Student: The target is an archaeal DUF2190 family protein, with this sequence: MPNRTIVLKGTGIRKERVGLGAITPGELVSINSSDQYIRHAVAQGNARKIFVVEDDLQGNDIDDDYITLNQVQANVMHSGEEVYAWLAILENVAIGAALVSAGNGQLQAYVAPVSAEGSPLYTETHDSNVIVAYALEAVDLSTSGTAKSRIEVEIA

The starting minibinder is: SPPPLSRAEMKRLQDFLDNVSFIKRKIERAGNSPEGQALKQKLRQLIENSPEEQRLNQRHQEYMRSQ

Modelled complex:
């Protein structure tokens, strides 16, 4: 059965702000210096776990976008809560994969830093400050062109 | 001055620009590897297959300059 809500498990804390740019339910956002929502813009950057949700009081569903300067409904999510988030194009993730910001409001697989010899760093296999969530299902978009999909995740 | 893009047009342009930027980051990480070369070909194909999005980008840039 396909999911029709962004928050799957948990309640989070609902907060609305004016948004800049088109923003789709399920996208990861940050707050700019004017206290507005923008899509999280820094690939593998630090992120609060703030996800845009559907504006169901206006009769919109998860596929109805917000346009720039709309009041955007978003939830601040807690660790262990579950979200139907966007996965970036070309991603191939397994259950349990660590996910980070893709730099466009979507999630991507975590890419661990490597040593000068190409080996993973012993103390930095994961930078836990950038991990947003873990995949709860396997999704493979690697042969799907520019198709993207939402994915069930557990907030880190 | 040109009119702003509609809601649907703006989403279509934003999706295209997101895809271009994301693929470019993957290329940067992959470098001159076979993976990087395949990604460059995917990027070329995306751009070649997106004439409407390129026109939308042009219209949007003209609108922004007129503000």
């Amino acid at each position: 059965m396909p999911n029709r809500t962004i928050v799957l498990k948990g309640t989070g804390i609902r907060k609305e702000r004016v948004g800049l740019g088109a923003i789709t339910p399920g996208e990861l956002v940050s707050i700019n210096s004017s206290d507005q929502y923008i899509r999280h813009a820094v690939a593998q950057g630090n992120a609060r776990k703030i996800f845009v949700v559907e504006d169901d009081l206006q009769g919109n569903d998860i596929d109805d976008d917000y346009i720039t300067l709309n009041q955007v409904q978003a939830n601040v999510m807690h660790s262990g809560e579950e979200v139907y988030a966007w996965l970036a194009i070309l991603e191939n993730v397994a259950i349990g994969a660590a996910l980070v910001s893709a730099g466009n409001g979507q999630l991507q697989a975590y890419v661990a830093p490597v040593s000068a010899e190409g080996s993973p760093l012993y103390t930095e296999t994961h930078d836990s400050n950038v991990i947003v969530a873990y995949a709860l299902e396997a999704v493979d978009l690697s042969t799907s062109g520019t198709a993207k999909s939402r994915i069930e995740v557990e907030i880190a | 001055s040109p009119p702003p893009l509609s809601r649907a047009e703006m989403k279509r342009l934003q999706d295209f620009l997101d895809n271009v930027s994301f693929i470019k980051r993957k290329i940067e990480r992959a470098g001159n590897s076979p993976e990087g070369q395949a990604l460059k070909q995917k990027l070329r194909q995306l751009i070649e297959n997106s004439p409407e999005e390129q026109r939308l980008n042009q219209r949007h840039q003209e609108y922004m300059r007129s503000q």

Tutor: Every structure and effect here is computed, by comparing predicted interfaces, and none is measured.

Student: What is your verdict on R7→T in the binder's first helix: a help, a hindrance, or neither?

Tutor: A help, by prediction. The binder's R7 rests against the target's I67, and T7 does the same. A short, uncharged side chain seems enough beside that hydrophobic residue, though the unchanged contact doesn't explain the gain. This variant becomes the parent, the best design so far, on which the next change is made.

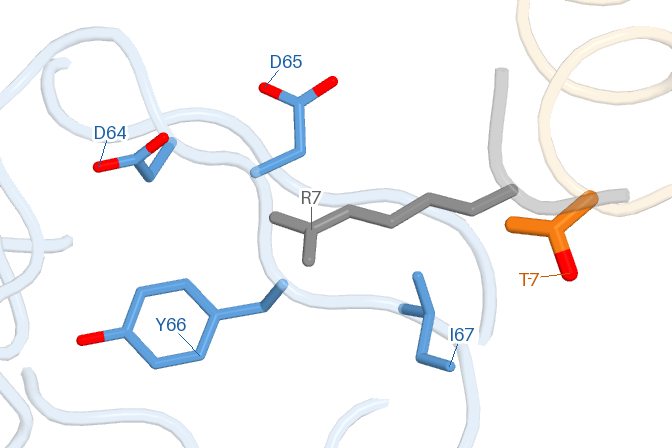
R7→T near target D65 and I67, with the old side chain gray, the new one orange and target residues blue. The close-ups each come from a single predicted structure, whose polar contacts are dashed; the text counts only contacts that most of the models share.

Student: Relative to that parent, would D15→E be expected to raise or lower binding?

Tutor: Raise it, most likely. D15 forms a salt bridge with the target's K148, whereas the longer E15 only grazes it. Elsewhere, L46 in the binder's second helix meets target T146, and the binder's K11 is no longer near the like charge of K148. Those shifts may outweigh the lost bridge. E15 is carried forward.

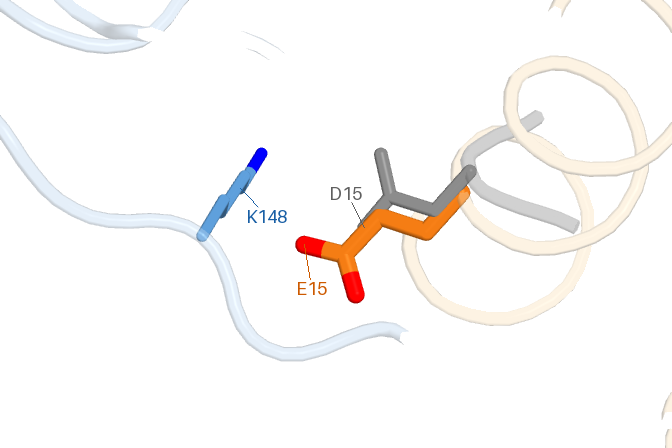
D15→E beside target K148.

Student: Is a variant with F22→R and K26→E worth synthesizing if I want tighter binding?

Tutor: No, it is predicted to bind far worse, and no reliable complex emerges. In the parent, F22 lies against the target's A88, I89, A102 and Q108, while K26 pairs with target E91. The changes would put a charge on a largely nonpolar patch and an acid beside an acid. Either could be responsible.

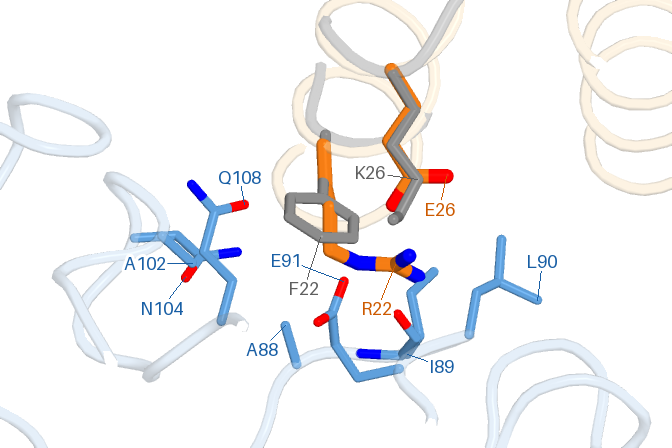
F22→R and K26→E laid onto the parent's pose, near target I89, E91 and A102.

Student: Does a variant with E15→D and F22→Y hold the target more tightly?

Tutor: Seemingly not; its predicted grip loosens. Y22 keeps the phenylalanine's contacts and adds a hydrogen bond to target E91. D15, like E15, only brushes target K148, and the binder's K11 is again close to that positive charge. Repulsion may contribute, but this variant alone can't separate the changes.

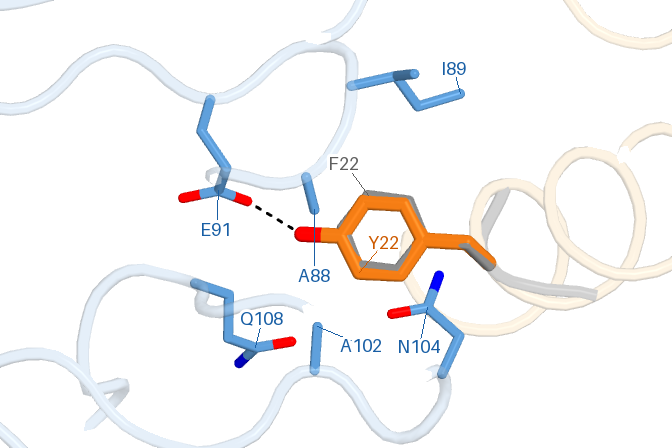
F22→Y among target A88, I89, E91 and Q108.

Student: Is the R25→Y variant a poorer binder than the parent?

Tutor: No, it is predicted to be a better one. R25 donates a hydrogen bond to the backbone of target A102. Y25 gives that up, but lies against target A43 and Q108 and hydrogen-bonds to Q108. A ring with a polar tip plausibly suits this mixed surface. Y25 joins T7 and E15 in the parent.

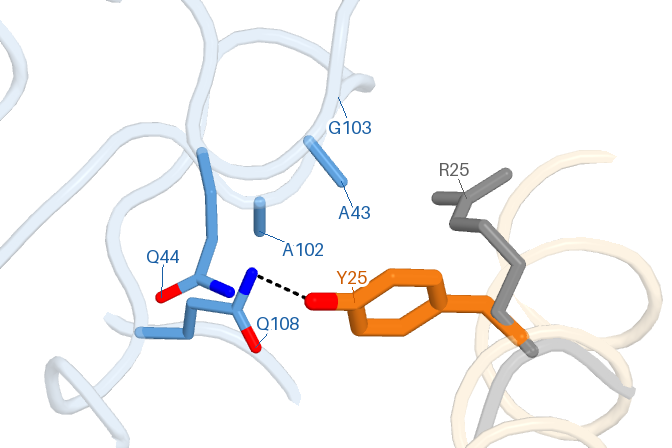
R25→Y near target A43, A102 and Q108.

Student: How would F22→Y on its own change the interaction?

Tutor: It likely wouldn't change the predicted binding. Y22 gains hydrogen bonds to target E91 and Q108 but loses touch with I89, and the binder's D18 leaves target N104. The gains and losses may cancel, so F22 stays. This also points to E15→D as the cost in the earlier pair, although that parent lacked Y25.

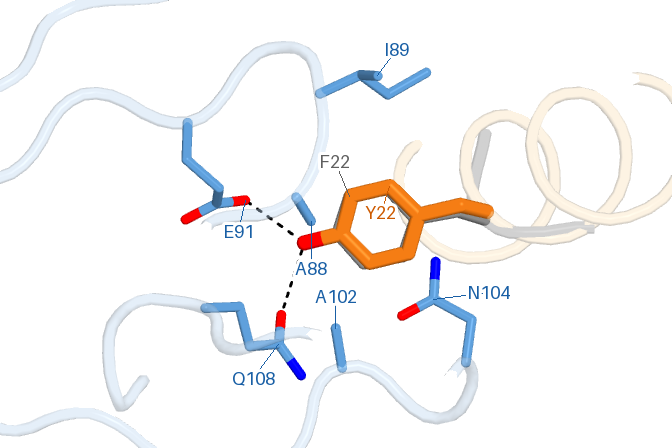
F22→Y beside target I89, E91 and Q108.

Student: And K26→E alone: does it help, hinder, or do neither?

Tutor: It hinders greatly in the prediction, leaving no dependable binding pose. K26 makes a salt bridge with target E91, and reversing its charge presumably turns attraction into repulsion. This change could by itself account for the result with F22→R, so the arginine's own effect stays unknown.

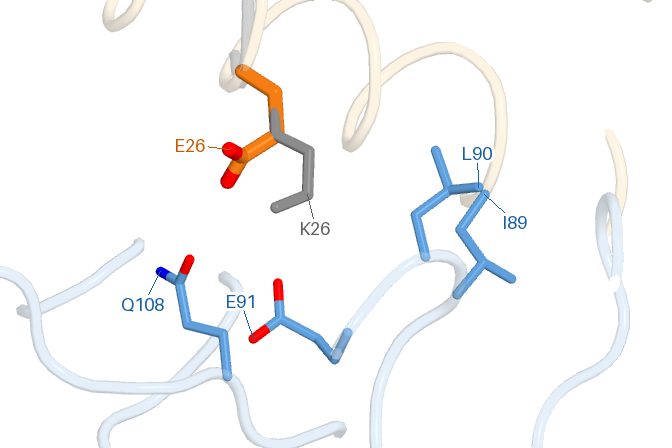
K26→E laid onto the parent's pose, near target L90 and E91.

Student: Should I expect D18→E to raise or lower binding?

Tutor: Lower it, going by the prediction. D18 bridges to target R39 and sits against N104. E18 keeps only the bridge. The binder's T7 also loses target I67, and its Q14 loses A22 and R39. The extra methylene may nudge this stretch of helix out of place, so matching the charge isn't enough.

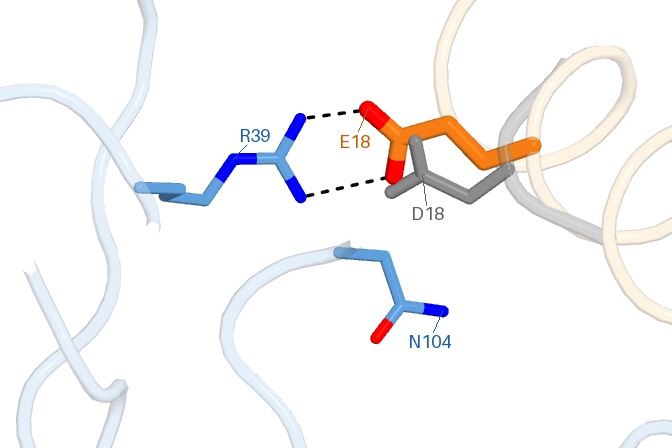
D18→E beside target R39 and N104.

Student: Would F22→W together with R29→F be worth making?

Tutor: No, its computed binding is far worse, with no convincing placement on the target. Tryptophan may be too bulky where F22 fits against target A88, I89, A102 and Q108. But R29, which skims target Q44 and V111, also loses its charge, so I can't assign the blame.

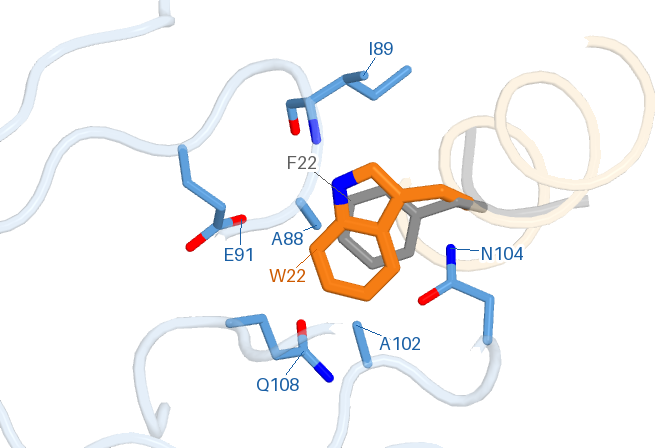
F22→W laid onto the parent's pose, among target A88, I89 and A102.

Student: Does D18→T give a tighter hold?

Tutor: Seemingly not; the modelled grip loosens sharply and the pose becomes uncertain. Threonine is short but neutral, so it cannot replace the salt bridge from D18 to target R39. Taken with the milder loss for glutamate, this suggests that the position needs a negative charge first and the right length second.

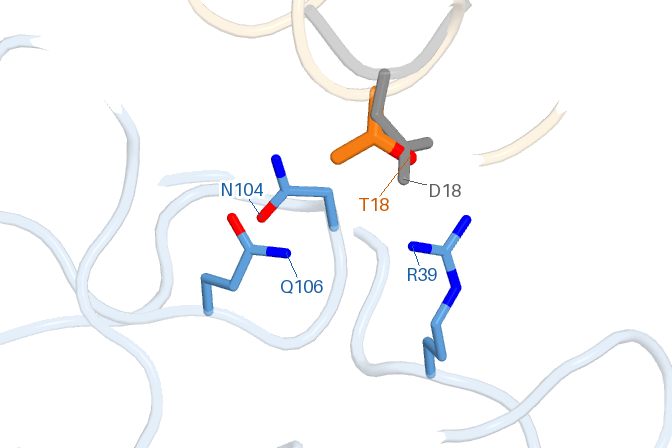
D18→T laid onto the parent's pose, near target R39 and N104.

Student: Is N19→K a poorer binder than the parent?

Tutor: Yes, far poorer by prediction, without a trustworthy docked structure. N19 nestles against the target's I89 and T146. Lysine is longer and charged, and these neighbours offer it no countercharge and perhaps little room.

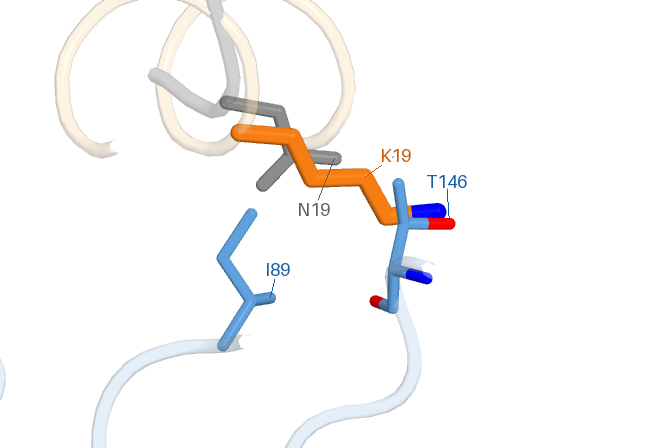
N19→K laid onto the parent's pose, beside target I89 and T146.

Student: What would F22→V with K42→Q do to the interaction?

Tutor: They would be expected to weaken it greatly, and no credible pose remains. Valine probably can't span the target patch that F22 covers, from A88 and I89 to A102 and Q108. K42, in the second helix, only lightly touches target L90 and S142. That makes the lost ring the likelier cause, but neither change is tested alone.

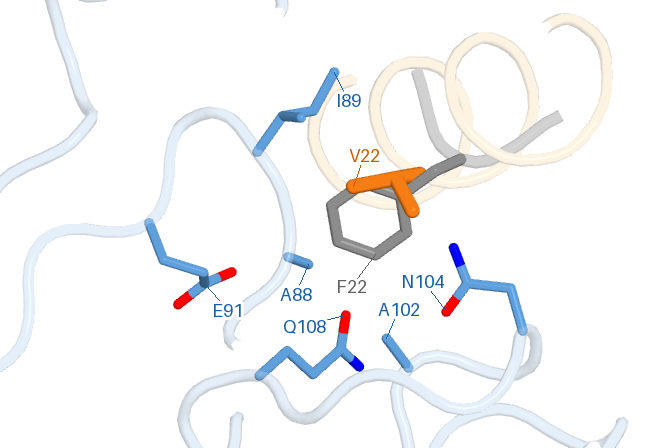
F22→V near target A88, I89, A102 and Q108.

Student: Is K11→N a help, a hindrance, or neither?

Tutor: A predicted hindrance. In this parent, K11 lies along target D65, forms a salt bridge with it and hydrogen-bonds to target T24. N11 manages only a hydrogen bond to D65. It escapes the like charge of target K148, but that apparently doesn't repay the lost reach and ion pair.

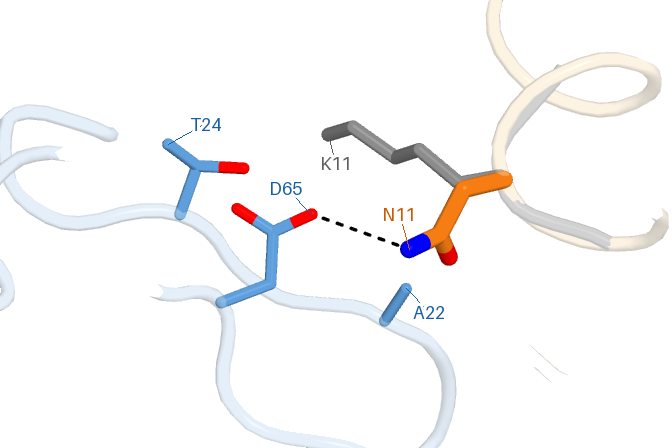
K11→N beside target T24 and D65.

Student: Would Q14→M likely raise binding or lower it?

Tutor: Lower it, according to the prediction. Q14 hydrogen-bonds to the backbone of target A22 and leans on R39. Methionine has no side-chain donor and finds no lasting contact. The binder's T7 and D18 also lose target I67 and N104, respectively, so a polar tip here may help seat the helix.

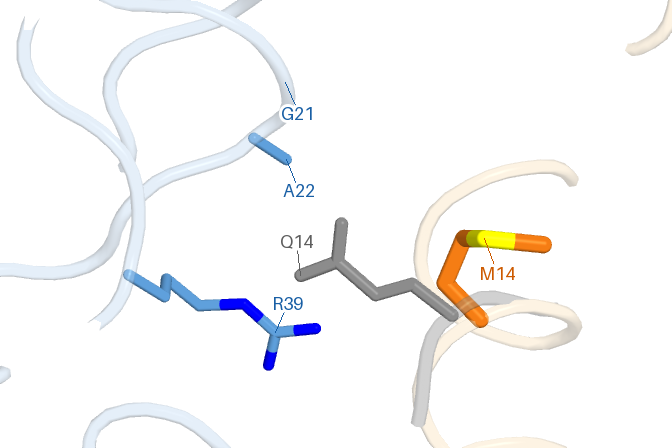
Q14→M near target A22 and R39.

Student: If my goal is tighter binding, should I synthesize T7→M with D18→E?

Tutor: No, it is predicted to bind worse. M7 touches target I67 just as T7 does. E18 again keeps target R39 but loses N104, and the binder's Q14 again loses A22 and R39. That echoes D18→E alone, so glutamate is the likely cause, and methionine doesn't rescue it.

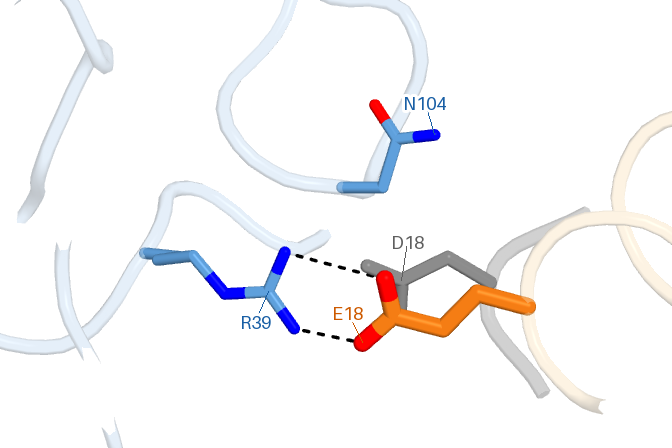
D18→E with target R39 and N104.

Student: Does the N19→Y variant grip the target more firmly?

Tutor: Seemingly not; predicted binding falls steeply, and the binder finds no well-defined position. A large ring would have to fit where N19 meets target I89 and T146. Since lysine and tyrosine differ in charge but both outsize asparagine, crowding is the simplest inference.

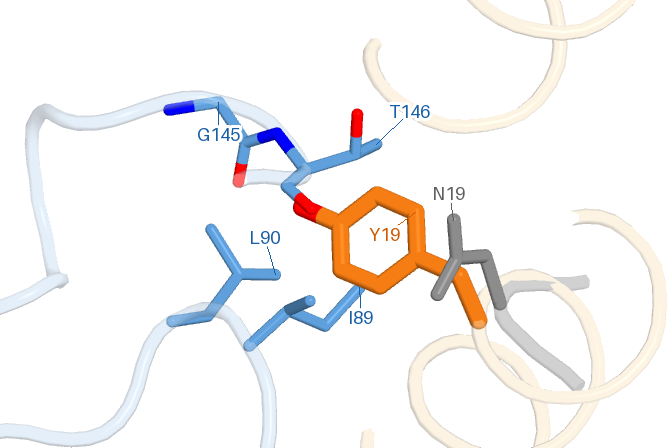
N19→Y laid onto the parent's pose, near target I89 and T146.

Student: Does R29→N make a poorer binder?

Tutor: Yes, a much poorer one in the prediction, with no secure pose. R29 makes only glancing contact with target Q44 and V111, so the contacts don't explain a loss this large. It does warn against blaming tryptophan for the earlier variant that also replaced R29.

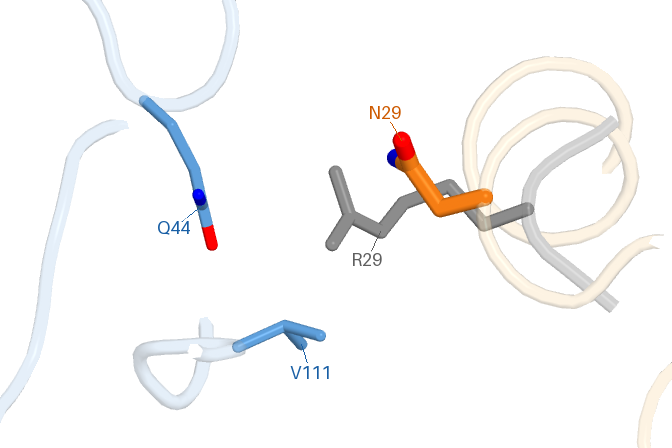
R29→N near target Q44 and V111.

Student: How would T7→K with Q14→K affect the interaction?

Tutor: They are predicted to strengthen it. K7 keeps target I67 and now also lies against D65, hydrogen-bonding to its backbone. K14 loses glutamine's hydrogen bond to target A22 but still touches A22 and R39, and gains a hydrogen bond to T24 and a salt bridge with E27.

There are costs: K14 is near the target's positive R39 and K148, the binder's D18 is near target E27, and the binder's I23 leaves target L90. The new polar contacts seem to outweigh these, though neither lysine can be credited separately. Both are kept.

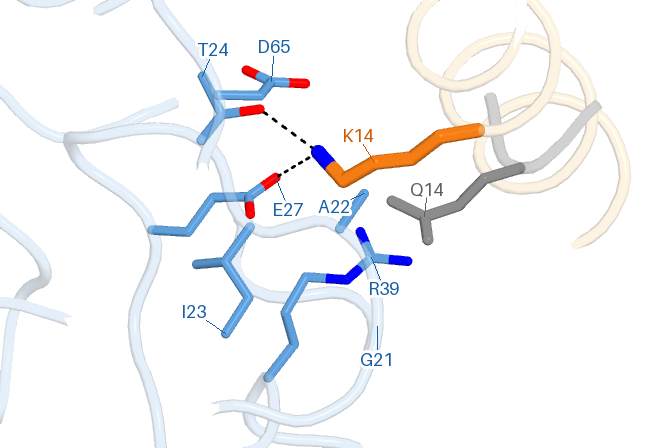
Q14→K among target A22, T24, E27 and R39.

Student: Which design comes out best overall?

Tutor: That last variant, which differs from the start by R7→K, Q14→K, D15→E and R25→Y. It is predicted to bind far better than the starting design, with a confidently modelled interface.

Its sequence is: SPPPLSKAEMKRLKEFLDNVSFIKYKIERAGNSPEGQALKQKLRQLIENSPEEQRLNQRHQEYMRSQ

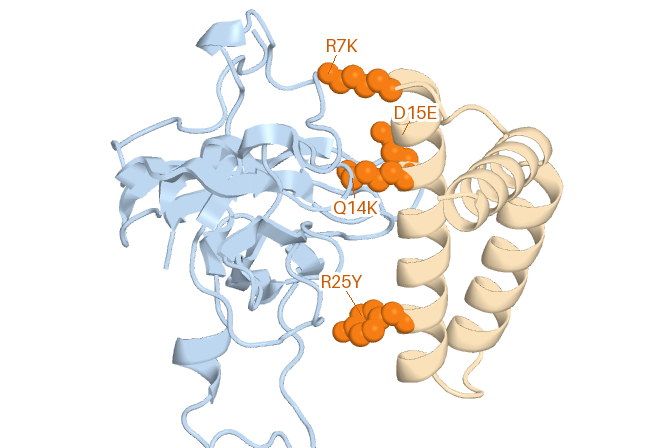
The whole final complex, with the target pale blue, the binder pale orange and side chains that differ from the start as orange spheres.

Student: So what does this target want from a binder?

Tutor: The predictions favor one face of the first helix carrying most of the interface, with K42 and L46 of the second helix touching target L90 and T146. At binder position 22, they favor a phenylalanine-sized ring over target A88, I89, A102 and Q108, and tyrosine does about as well. Position 25 suits a tyrosine against target A43 and Q108, and position 19 a compact residue like asparagine beside I89 and T146.

Around these, they favor matched charges: binder K11 with target D65, binder D18 with target R39, and binder K26 with target E91. Lysines at 7 and 14 are favored as a pair, reaching target D65 and E27. Glutamate is preferred to aspartate at 15, and R29 is worth keeping, though the contacts don't fully explain either.

The predictions disfavor an acid at 26, a longer or neutral residue at 18, bulk at 19, a short neutral residue at 11 and a nonpolar one at 14. Arginine, tryptophan and valine at 22 are suspect, but each appears only alongside another change.